Designing a minibinder against a Flavobacterium Knr4/Smi1-like protein

How does a small protein hold on to a surface where oily and charged side chains lie side by side? Covering the oily groups is generally favorable, but polar groups stripped of their water need new partners. That was the problem posed by a site of helix, strand and loop on a Knr4/Smi1-like domain-containing protein from an unclassified Flavobacterium.

The target sequence was: MINDLKNLMSSLDDEFGGDIGFIKPCNDNLVDEAEKQLDCKLPTVFKQFYQEESNGLRIDNKVIYSIYDEKQKKTFSENLQRANDPKTSYWFKFKPEIFNDYLVIGSDGEICFAIYKHRELDNPTIYICENPNAKKDVILEKLDFGLVDLIKVMVDNAFN

The starting minibinder was: MTQLHLLDVTDEDGEDYRFFLRFPAGASDAEIRAYAAAFADRRIARRGKRVRRWRAVLISRSQ

Backbone model:
């Protein structure tokens, strides 16, 4: 699983490095600061992604949010902290209490990808929400895969 | 208004690929299977390969 992430990202860099928007990995303290701001421990696979591979990822219309870095202002609008702050987030406008249990980690345009905050600290399953701004029944569907699989889908849809 | 499906494809060399496919909410199973099969064939043909197998599974519906 963790080795799977490293293997996938290395292979993507070799094959598509110039076409994929890799971002310099986080400095040592940025992940800790993000966890404090989010009041949430990030799972191991996400920490590895941010610290060892890339501070976020964007391929076509799909994004895995960057951790905010005041020294890299260009990631400001697509950062993990803003996406999960009910005051600034585009998501869950009518149901901000969803942020109590879910961390939004990315988007595919008008839909979002999230993880459940209170379980699986290594490699959590990804949830998809097709109706994040619905007024009543916001539905998060559990996918049968995690971060590595999501990145694979992002790449395959765009390049394969 | 739509349905989101996960398409898993394996090519003749055993390489695996994953795609999100989006369909209208009213798309029938037959329409989805026909499109998924053709999509898999076209995408794998770009690489000079044939499809060994594929599977499409509904993962979400838009409200």
């Amino acid at each position: 699983m963790i080795n799977d992430l490293k293997n996938l990202m290395s292979s993507l860099d070799d094959e598509f490095g110039g076409d994929i928007g890799f971002i310099k990995p986080c400095n040592d303290n940025l992940v800790d600061e993000a966890e404090k701001q989010l009041d949430c421990k990030l799972p191991t696979v996400f920490k590895q992604f941010y610290q060892e591979e890339s501070n976020g990822l964007r391929i076509d219309n799909k994004v895995i949010y960057s951790i905010y870095d005041e020294k890299q202002k260009k990631t400001f609008s697509e950062n993990l902290q803003r996406a999960n702050d009910p005051k600034t987030s585009y998501w869950f406008k009518f149901k901000p209490e969803i942020f109590n249990d879910y961390l939004v980690i990315g988007s595919d345009g008008e839909i979002c990808f999230a993880i459940y905050k209170h379980r699986e600290l290594d490699n959590p399953t990804i949830y998809i929400c097709e109706n994040p701004n619905a007024k009543k029944d916001v539905i998060l569907e559990k996918l049968d895969f995690g971060l590595v699989d999501l990145i694979k889908v992002m790449v395959d849809n765009a390049f394969n | 208004m739509t349905q989101l499906h996960l398409l898993d494809v394996t090519d003749e060399d055993g390489e695996d690929y994953r795609f999100f496919l989006r369909f209208p909410a009213g798309a029938s199973d037959a329409e989805i299977r026909a499109y998924a099969a053709a999509f898999a064939d076209r995408r794998i043909a770009r690489r000079g390969k044939r499809v060994r197998r594929w599977r499409a599974v509904l993962i979400s519906r838009s409200q």

Every structure and binding outcome here was computed rather than measured. At the start, the binder's second strand lay along a target helix, with its first and third strands and first helix adding contacts. Each trial mutated the best design so far, which we will call the working design, and was compared with it.

Trial 1 was L6R/S60T. The binder's Leu6, in the first strand, had rested on target Phe145, and its Ser60, in the third, against target Glu130. The pair was evaluated for its effect on binding, and the prediction was strongly unfavorable. No reliable bound arrangement emerged. Putting a charge into a hydrophobic contact was a plausible cause, though the mutations were not separated.

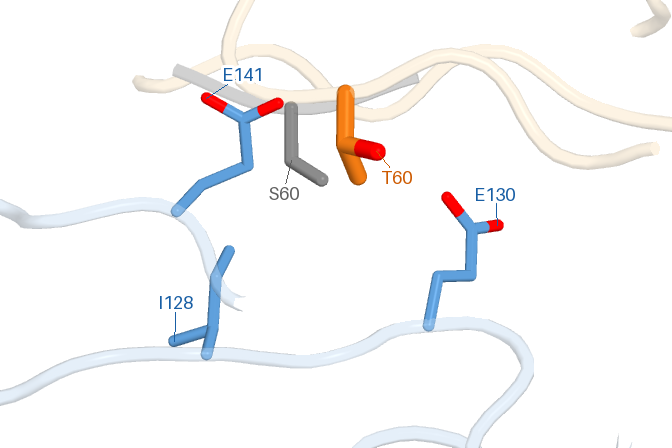
S60T near target Ile128, Glu130 and Glu141, with the old side chain gray, the new one orange and target residues blue. The close-ups each come from a single predicted structure, whose polar contacts are dashed; the discussion ignores those that don't recur across predictions.

Trial 2, R18A/F19Y, changed the second strand. Binder Arg18 had touched target Phe145 and Val153 and formed a salt bridge with Asp149, while binder Phe19 lay against target Asp156, Asn157 and Asn160. The model suggested that affinity was much higher than before, and this became the working design. Ala18 kept only the backbone hydrogen bond to target Asp156. Tyr19 kept the ring's contacts and hydrogen-bonded to the backbone of target Asn160, as binder Arg43 lost its own bond there. The added hydroxyl, the removal of a bulky arginine, or both may have helped.

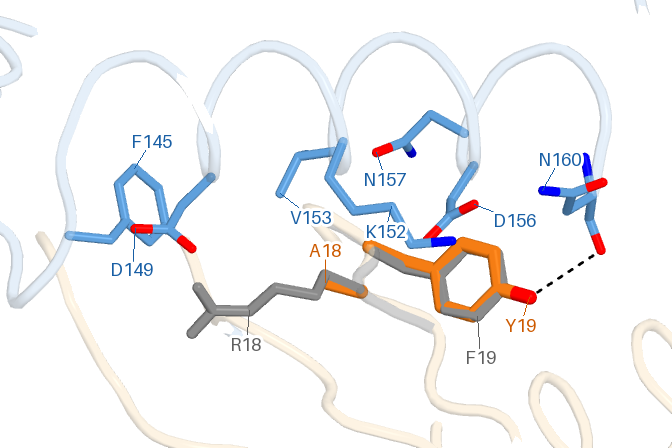
R18A/F19Y with target Phe145, Asp149, Val153, Asp156, Asn157 and Asn160.

Trial 3 was R22L/I59D. Binder Arg22, in the second strand, had only grazed target Ile111 and Glu130, and binder Ile59, in the third, had leaned on target Leu143. Think of this pair as a large predicted downgrade to binding. The binder could not be placed with confidence. Aspartate probably made a poor partner for leucine, although losing the arginine could also have mattered.

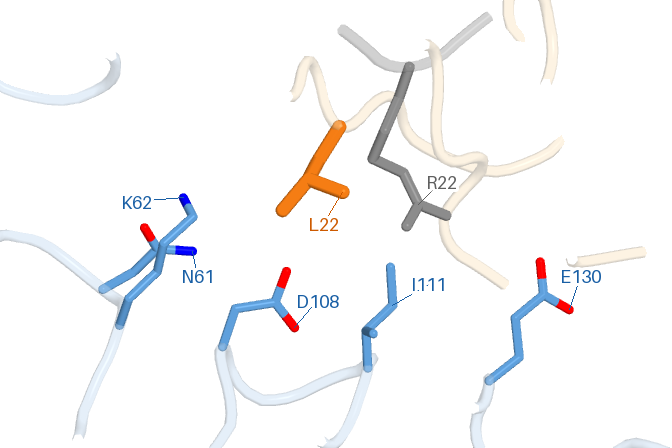
R22L with target Lys62, Asp108, Ile111 and Glu130.

Trial 4 was F20E. The binder's Phe20, in the second strand, had nestled among target Lys62, Phe113, Phe145, Leu150 and Val153, its backbone bonded to Asn157. The variant's predicted grip loosened greatly, and no convincing complex formed. The likely reason was the cost of putting a carboxylate where a ring had filled a largely hydrophobic pocket.

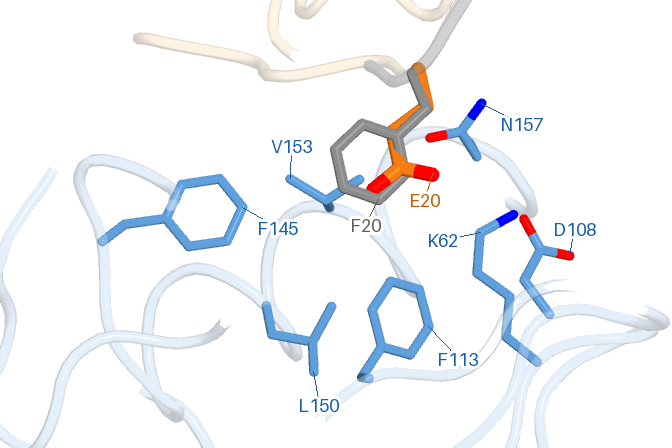
F20E laid onto the earlier design's pose, among target Lys62, Phe113, Phe145, Leu150 and Val153.

Trial 5 was A18H/S60N. Binder Ala18 had offered just its backbone bond to target Asp156, and binder Ser60 had hydrogen-bonded to target Glu130. Modeling suggested that the binder lost a great deal of affinity. His18 added no contacts, and Asn60 touched target Glu130 and Glu141 without that hydrogen bond. Elsewhere, binder Arg22 gained a salt bridge to target Asp108, while binder Asp16 lost its backbone bond to target Lys152, perhaps signs of a shifted strand.

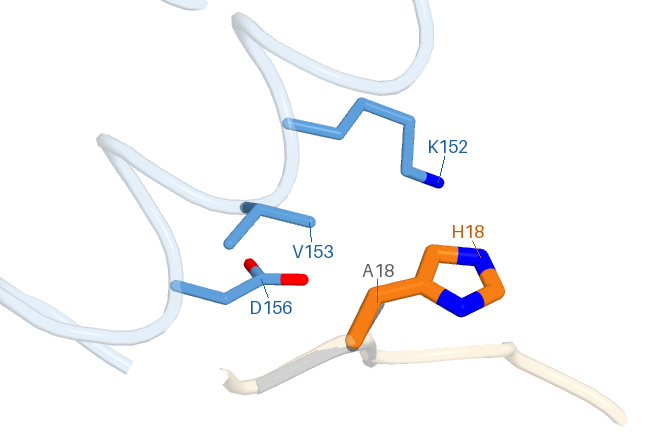
A18H beside target Lys152, Val153 and Asp156.

Trial 6 was T2S, in the first strand, where binder Thr2 had just brushed target Glu130. When its effect on binding was evaluated, the computed call was favorable, and the mutation was carried forward. Ser2 made no lasting contact with the target, so the contacts did not explain the gain.

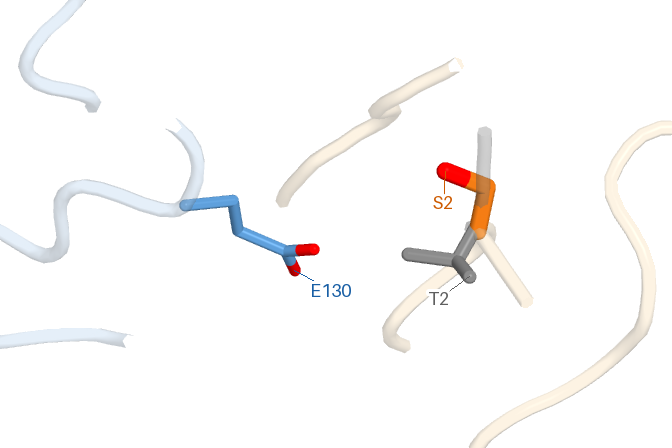
T2S near target Glu130.

Trial 7 was A18K/R47Q. Binder Ala18 had still met target Asp156 through its backbone, and Arg47, in the binder's first helix, had hydrogen-bonded to target Asn160. The model suggested that the pair left affinity higher, and both joined the working design. Gln47 preserved the bond to Asn160. Lys18 kept the backbone bond and also lay against target Asp149, Lys152 and Val153. Its flexible, positively tipped chain may have suited that partly oily, partly acidic surface, but neither mutation was tested alone.

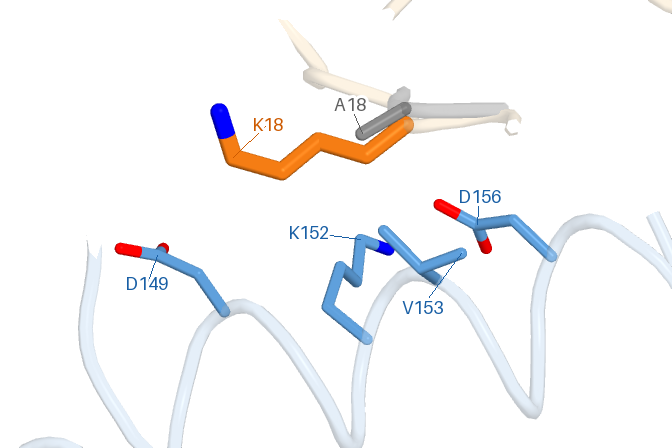
A18K with target Asp149, Lys152, Val153 and Asp156.

Trial 8 was D11T/A56V. Neither Asp11, in the binder's first strand, nor Ala56, in its third, had consistently touched the target. Think of these as roughly neutral mutations for predicted binding. The new residues also stayed clear of the target, which probably explained the result, though binder Gln47 now rested against target Asn160. The working design was unchanged.

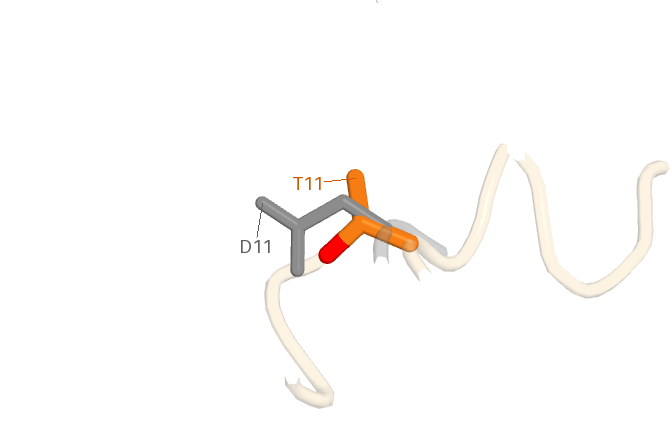
D11T, with no target residue close enough to be drawn.

Trial 9 was K18D/F20L. Binder Lys18 had lain along target Asp149, Lys152 and Val153, and binder Phe20 against target Phe113, Phe145 and Val153. The modeled grip loosened sharply. Both positions kept their backbone bonds but lost their packing, and Asp18 brought its negative charge close to target Asp156. Binder Arg22 gained a salt bridge to target Asp108, but lost packing and repulsion presumably outweighed it.

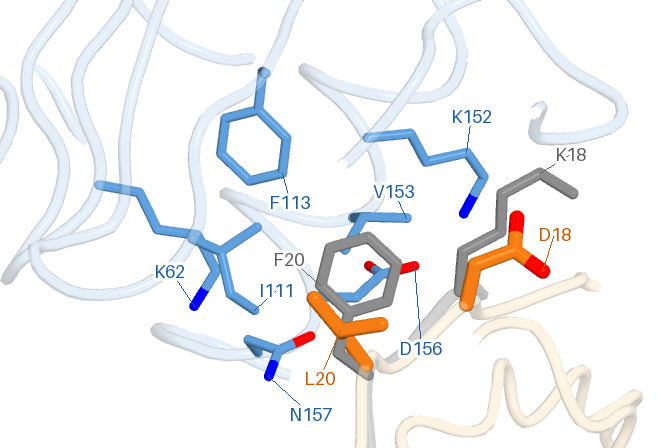
K18D/F20L with target Phe113, Lys152, Val153, Asp156 and Asn157.

Trial 10 was H5V/D16E. His5, in the binder's first strand, had made no persistent contact, while its Asp16, in the second, had a backbone bond to target Lys152. Modeling suggested that the binder retained about the same affinity, and neither mutation was kept. Val5 stayed off the target and Glu16 made the same bond, plausibly because a backbone interaction asked little of the side chain.

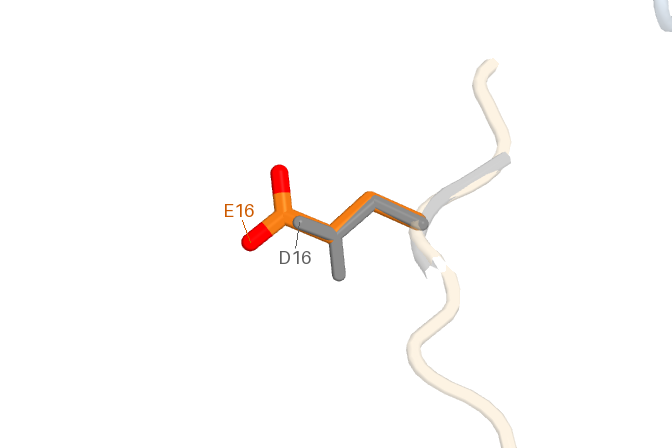
D16E, with no target residue near enough to appear.

Trial 11 was K18N/F20Y, replacing the binder lysine beside target Asp149, Lys152 and Val153 and the ring against target Phe113, Phe145 and Val153. Binding was evaluated, and the prediction was heavily unfavorable. There was no trustworthy complex to inspect. Asparagine's shorter reach and a hydroxyl in an oily pocket were both possible causes.

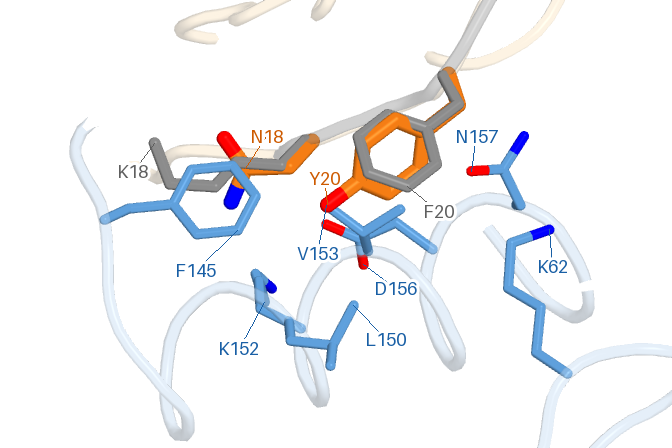
K18N/F20Y laid onto the earlier design's pose, near target Phe145, Leu150, Lys152, Val153 and Asp156.

Trial 12 was D16E/F20Y. Binder Asp16 had bonded through its backbone to target Lys152, and binder Phe20 had occupied its hydrophobic pocket. The model suggested that affinity ended up far lower. Glu16 kept its bond. Tyr20 hydrogen-bonded to target Asp108 and touched Phe113, Val153 and Asn157, but no longer Phe145, and binder Lys18 lost contact with target Lys152. Since D16E had been tolerated alongside H5V, suspicion fell on the tyrosine, whose hydroxyl may have drawn the ring out of position.

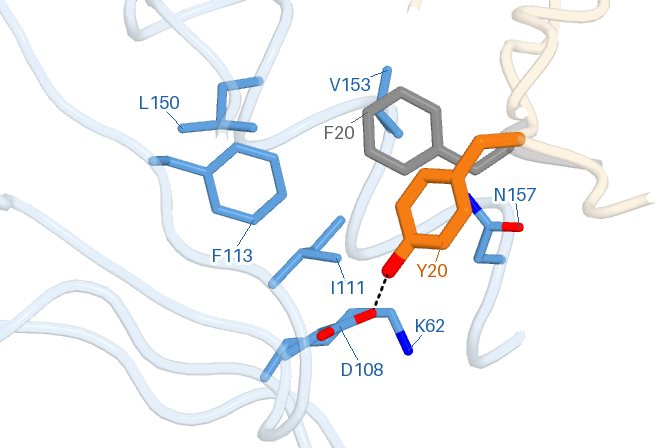
F20Y with target Asp108, Phe113, Val153 and Asn157.

Trial 13 was F20K/S62T. Binder Phe20 had pressed against target Phe113, Phe145 and Val153, and Ser62, in the binder's third strand, against target Glu130. Think of the pair as a severe downgrade to predicted binding. No dependable placement was found. Burying lysine's charge would probably have been costly, although this trial did not isolate it.

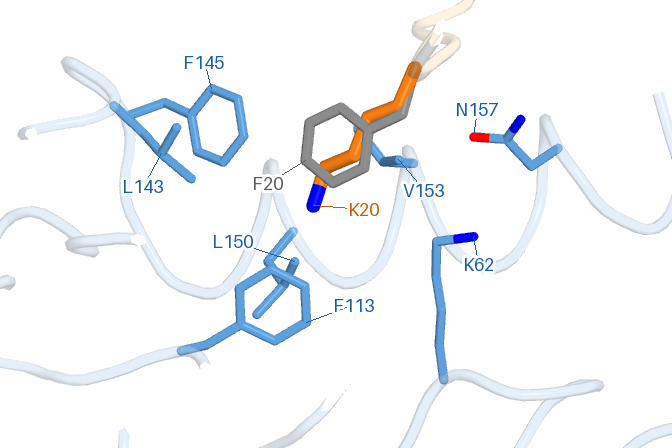
F20K laid onto the earlier design's pose, among target Lys62, Phe113, Phe145 and Val153.

Trial 14, I59V/S62T, changed the third strand, where binder Ile59 had touched target Leu143 and binder Ser62 target Glu130. The predicted grip neither tightened nor loosened appreciably, and the working design stood. Val59 and Thr62 kept the same partners, as might be expected of such similar side chains. That tolerance pointed toward F20K as the trouble in the preceding trial.

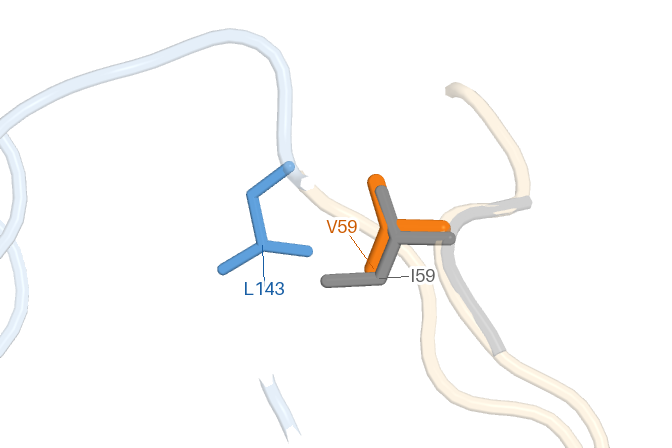
I59V beside target Leu143.

Trial 15 was Y19F/R22Q. Binder Tyr19 had lain against target Asp156, Asn157 and Asn160, bonding to the Asn160 backbone, and binder Arg22 had formed a salt bridge with target Glu130. Modeling suggested that the binder lost affinity. Phe19 kept the packing without the hydrogen bond, and Gln22 replaced the salt bridge with a hydrogen bond. Either change could have been responsible, and a new backbone bond from binder Ser62 to target Glu130 apparently did not compensate.

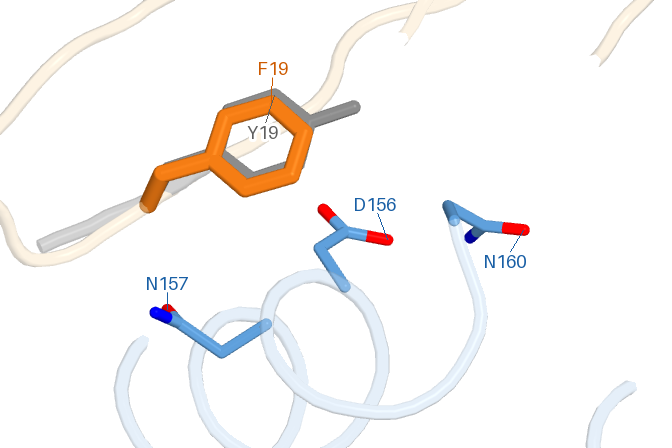
Y19F with target Asp156, Asn157 and Asn160.

Trial 16 was F20L/R43E. Binder Phe20 had sat against target Phe113, Phe145 and Val153, while Arg43, in the binder's first helix, had bonded to the backbone of target Asp156 and Asn157 and touched Asn160. On evaluation, the computed call for binding was strongly unfavorable, and the binder's position was left uncertain. Leucine may have underfilled the pocket, and glutamate could not donate arginine's hydrogen bonds, but their shares of the loss were unknown.

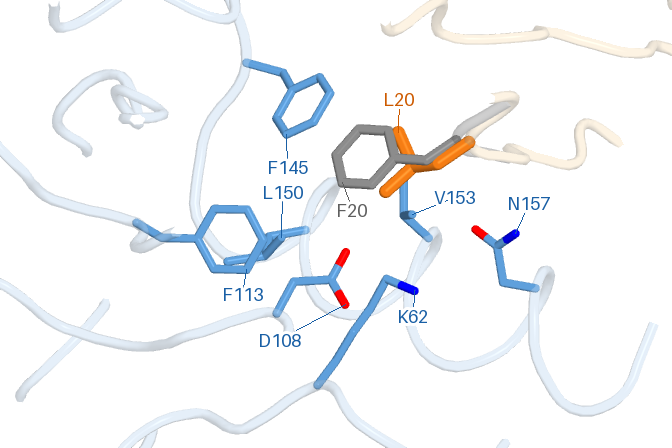
F20L laid onto the earlier design's pose, among target Phe113, Phe145, Leu150 and Val153.

The best design overall was therefore the one from trial 7. It differed from the start by T2S/R18K/F19Y/R47Q and was predicted to bind far better, with a confidently modeled interface.

Its sequence was: MSQLHLLDVTDEDGEDYKYFLRFPAGASDAEIRAYAAAFADRRIARQGKRVRRWRAVLISRSQ

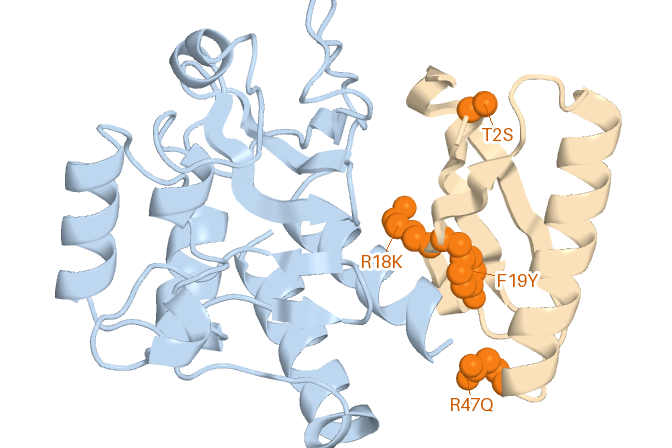
The whole final complex, with the target pale blue, the binder pale orange and side chains that differ from the start as orange spheres.

So what did this target want from a binder? The predictions favored a strand held to target Lys152, Asp156 and Asn157 by backbone bonds from binder positions 16, 18 and 20. Above all, they favored phenylalanine at 20, against target Phe113, Phe145 and Val153, since every variant carrying glutamate, lysine, leucine or tyrosine there fared much worse. Beside it, the best design had tyrosine at 19, offering both a ring and a hydrogen bond, and lysine at 18, where alanine also served. Those two preferences came only from paired mutations.

Around that strand, the favored designs kept aliphatic side chains at binder positions 6 and 59 for target Phe145 and Leu143, and hydrogen-bond donors at 43 and 47 for the end of the target helix. Binder Arg22 and small hydroxyl-bearing residues at 60 and 62 attended to target Glu130. The predictions argued against putting charges into hydrophobic contacts, bringing acidic side chains near target Asp156, or trading the aromatic packing at binder position 20 for an extra hydrogen bond.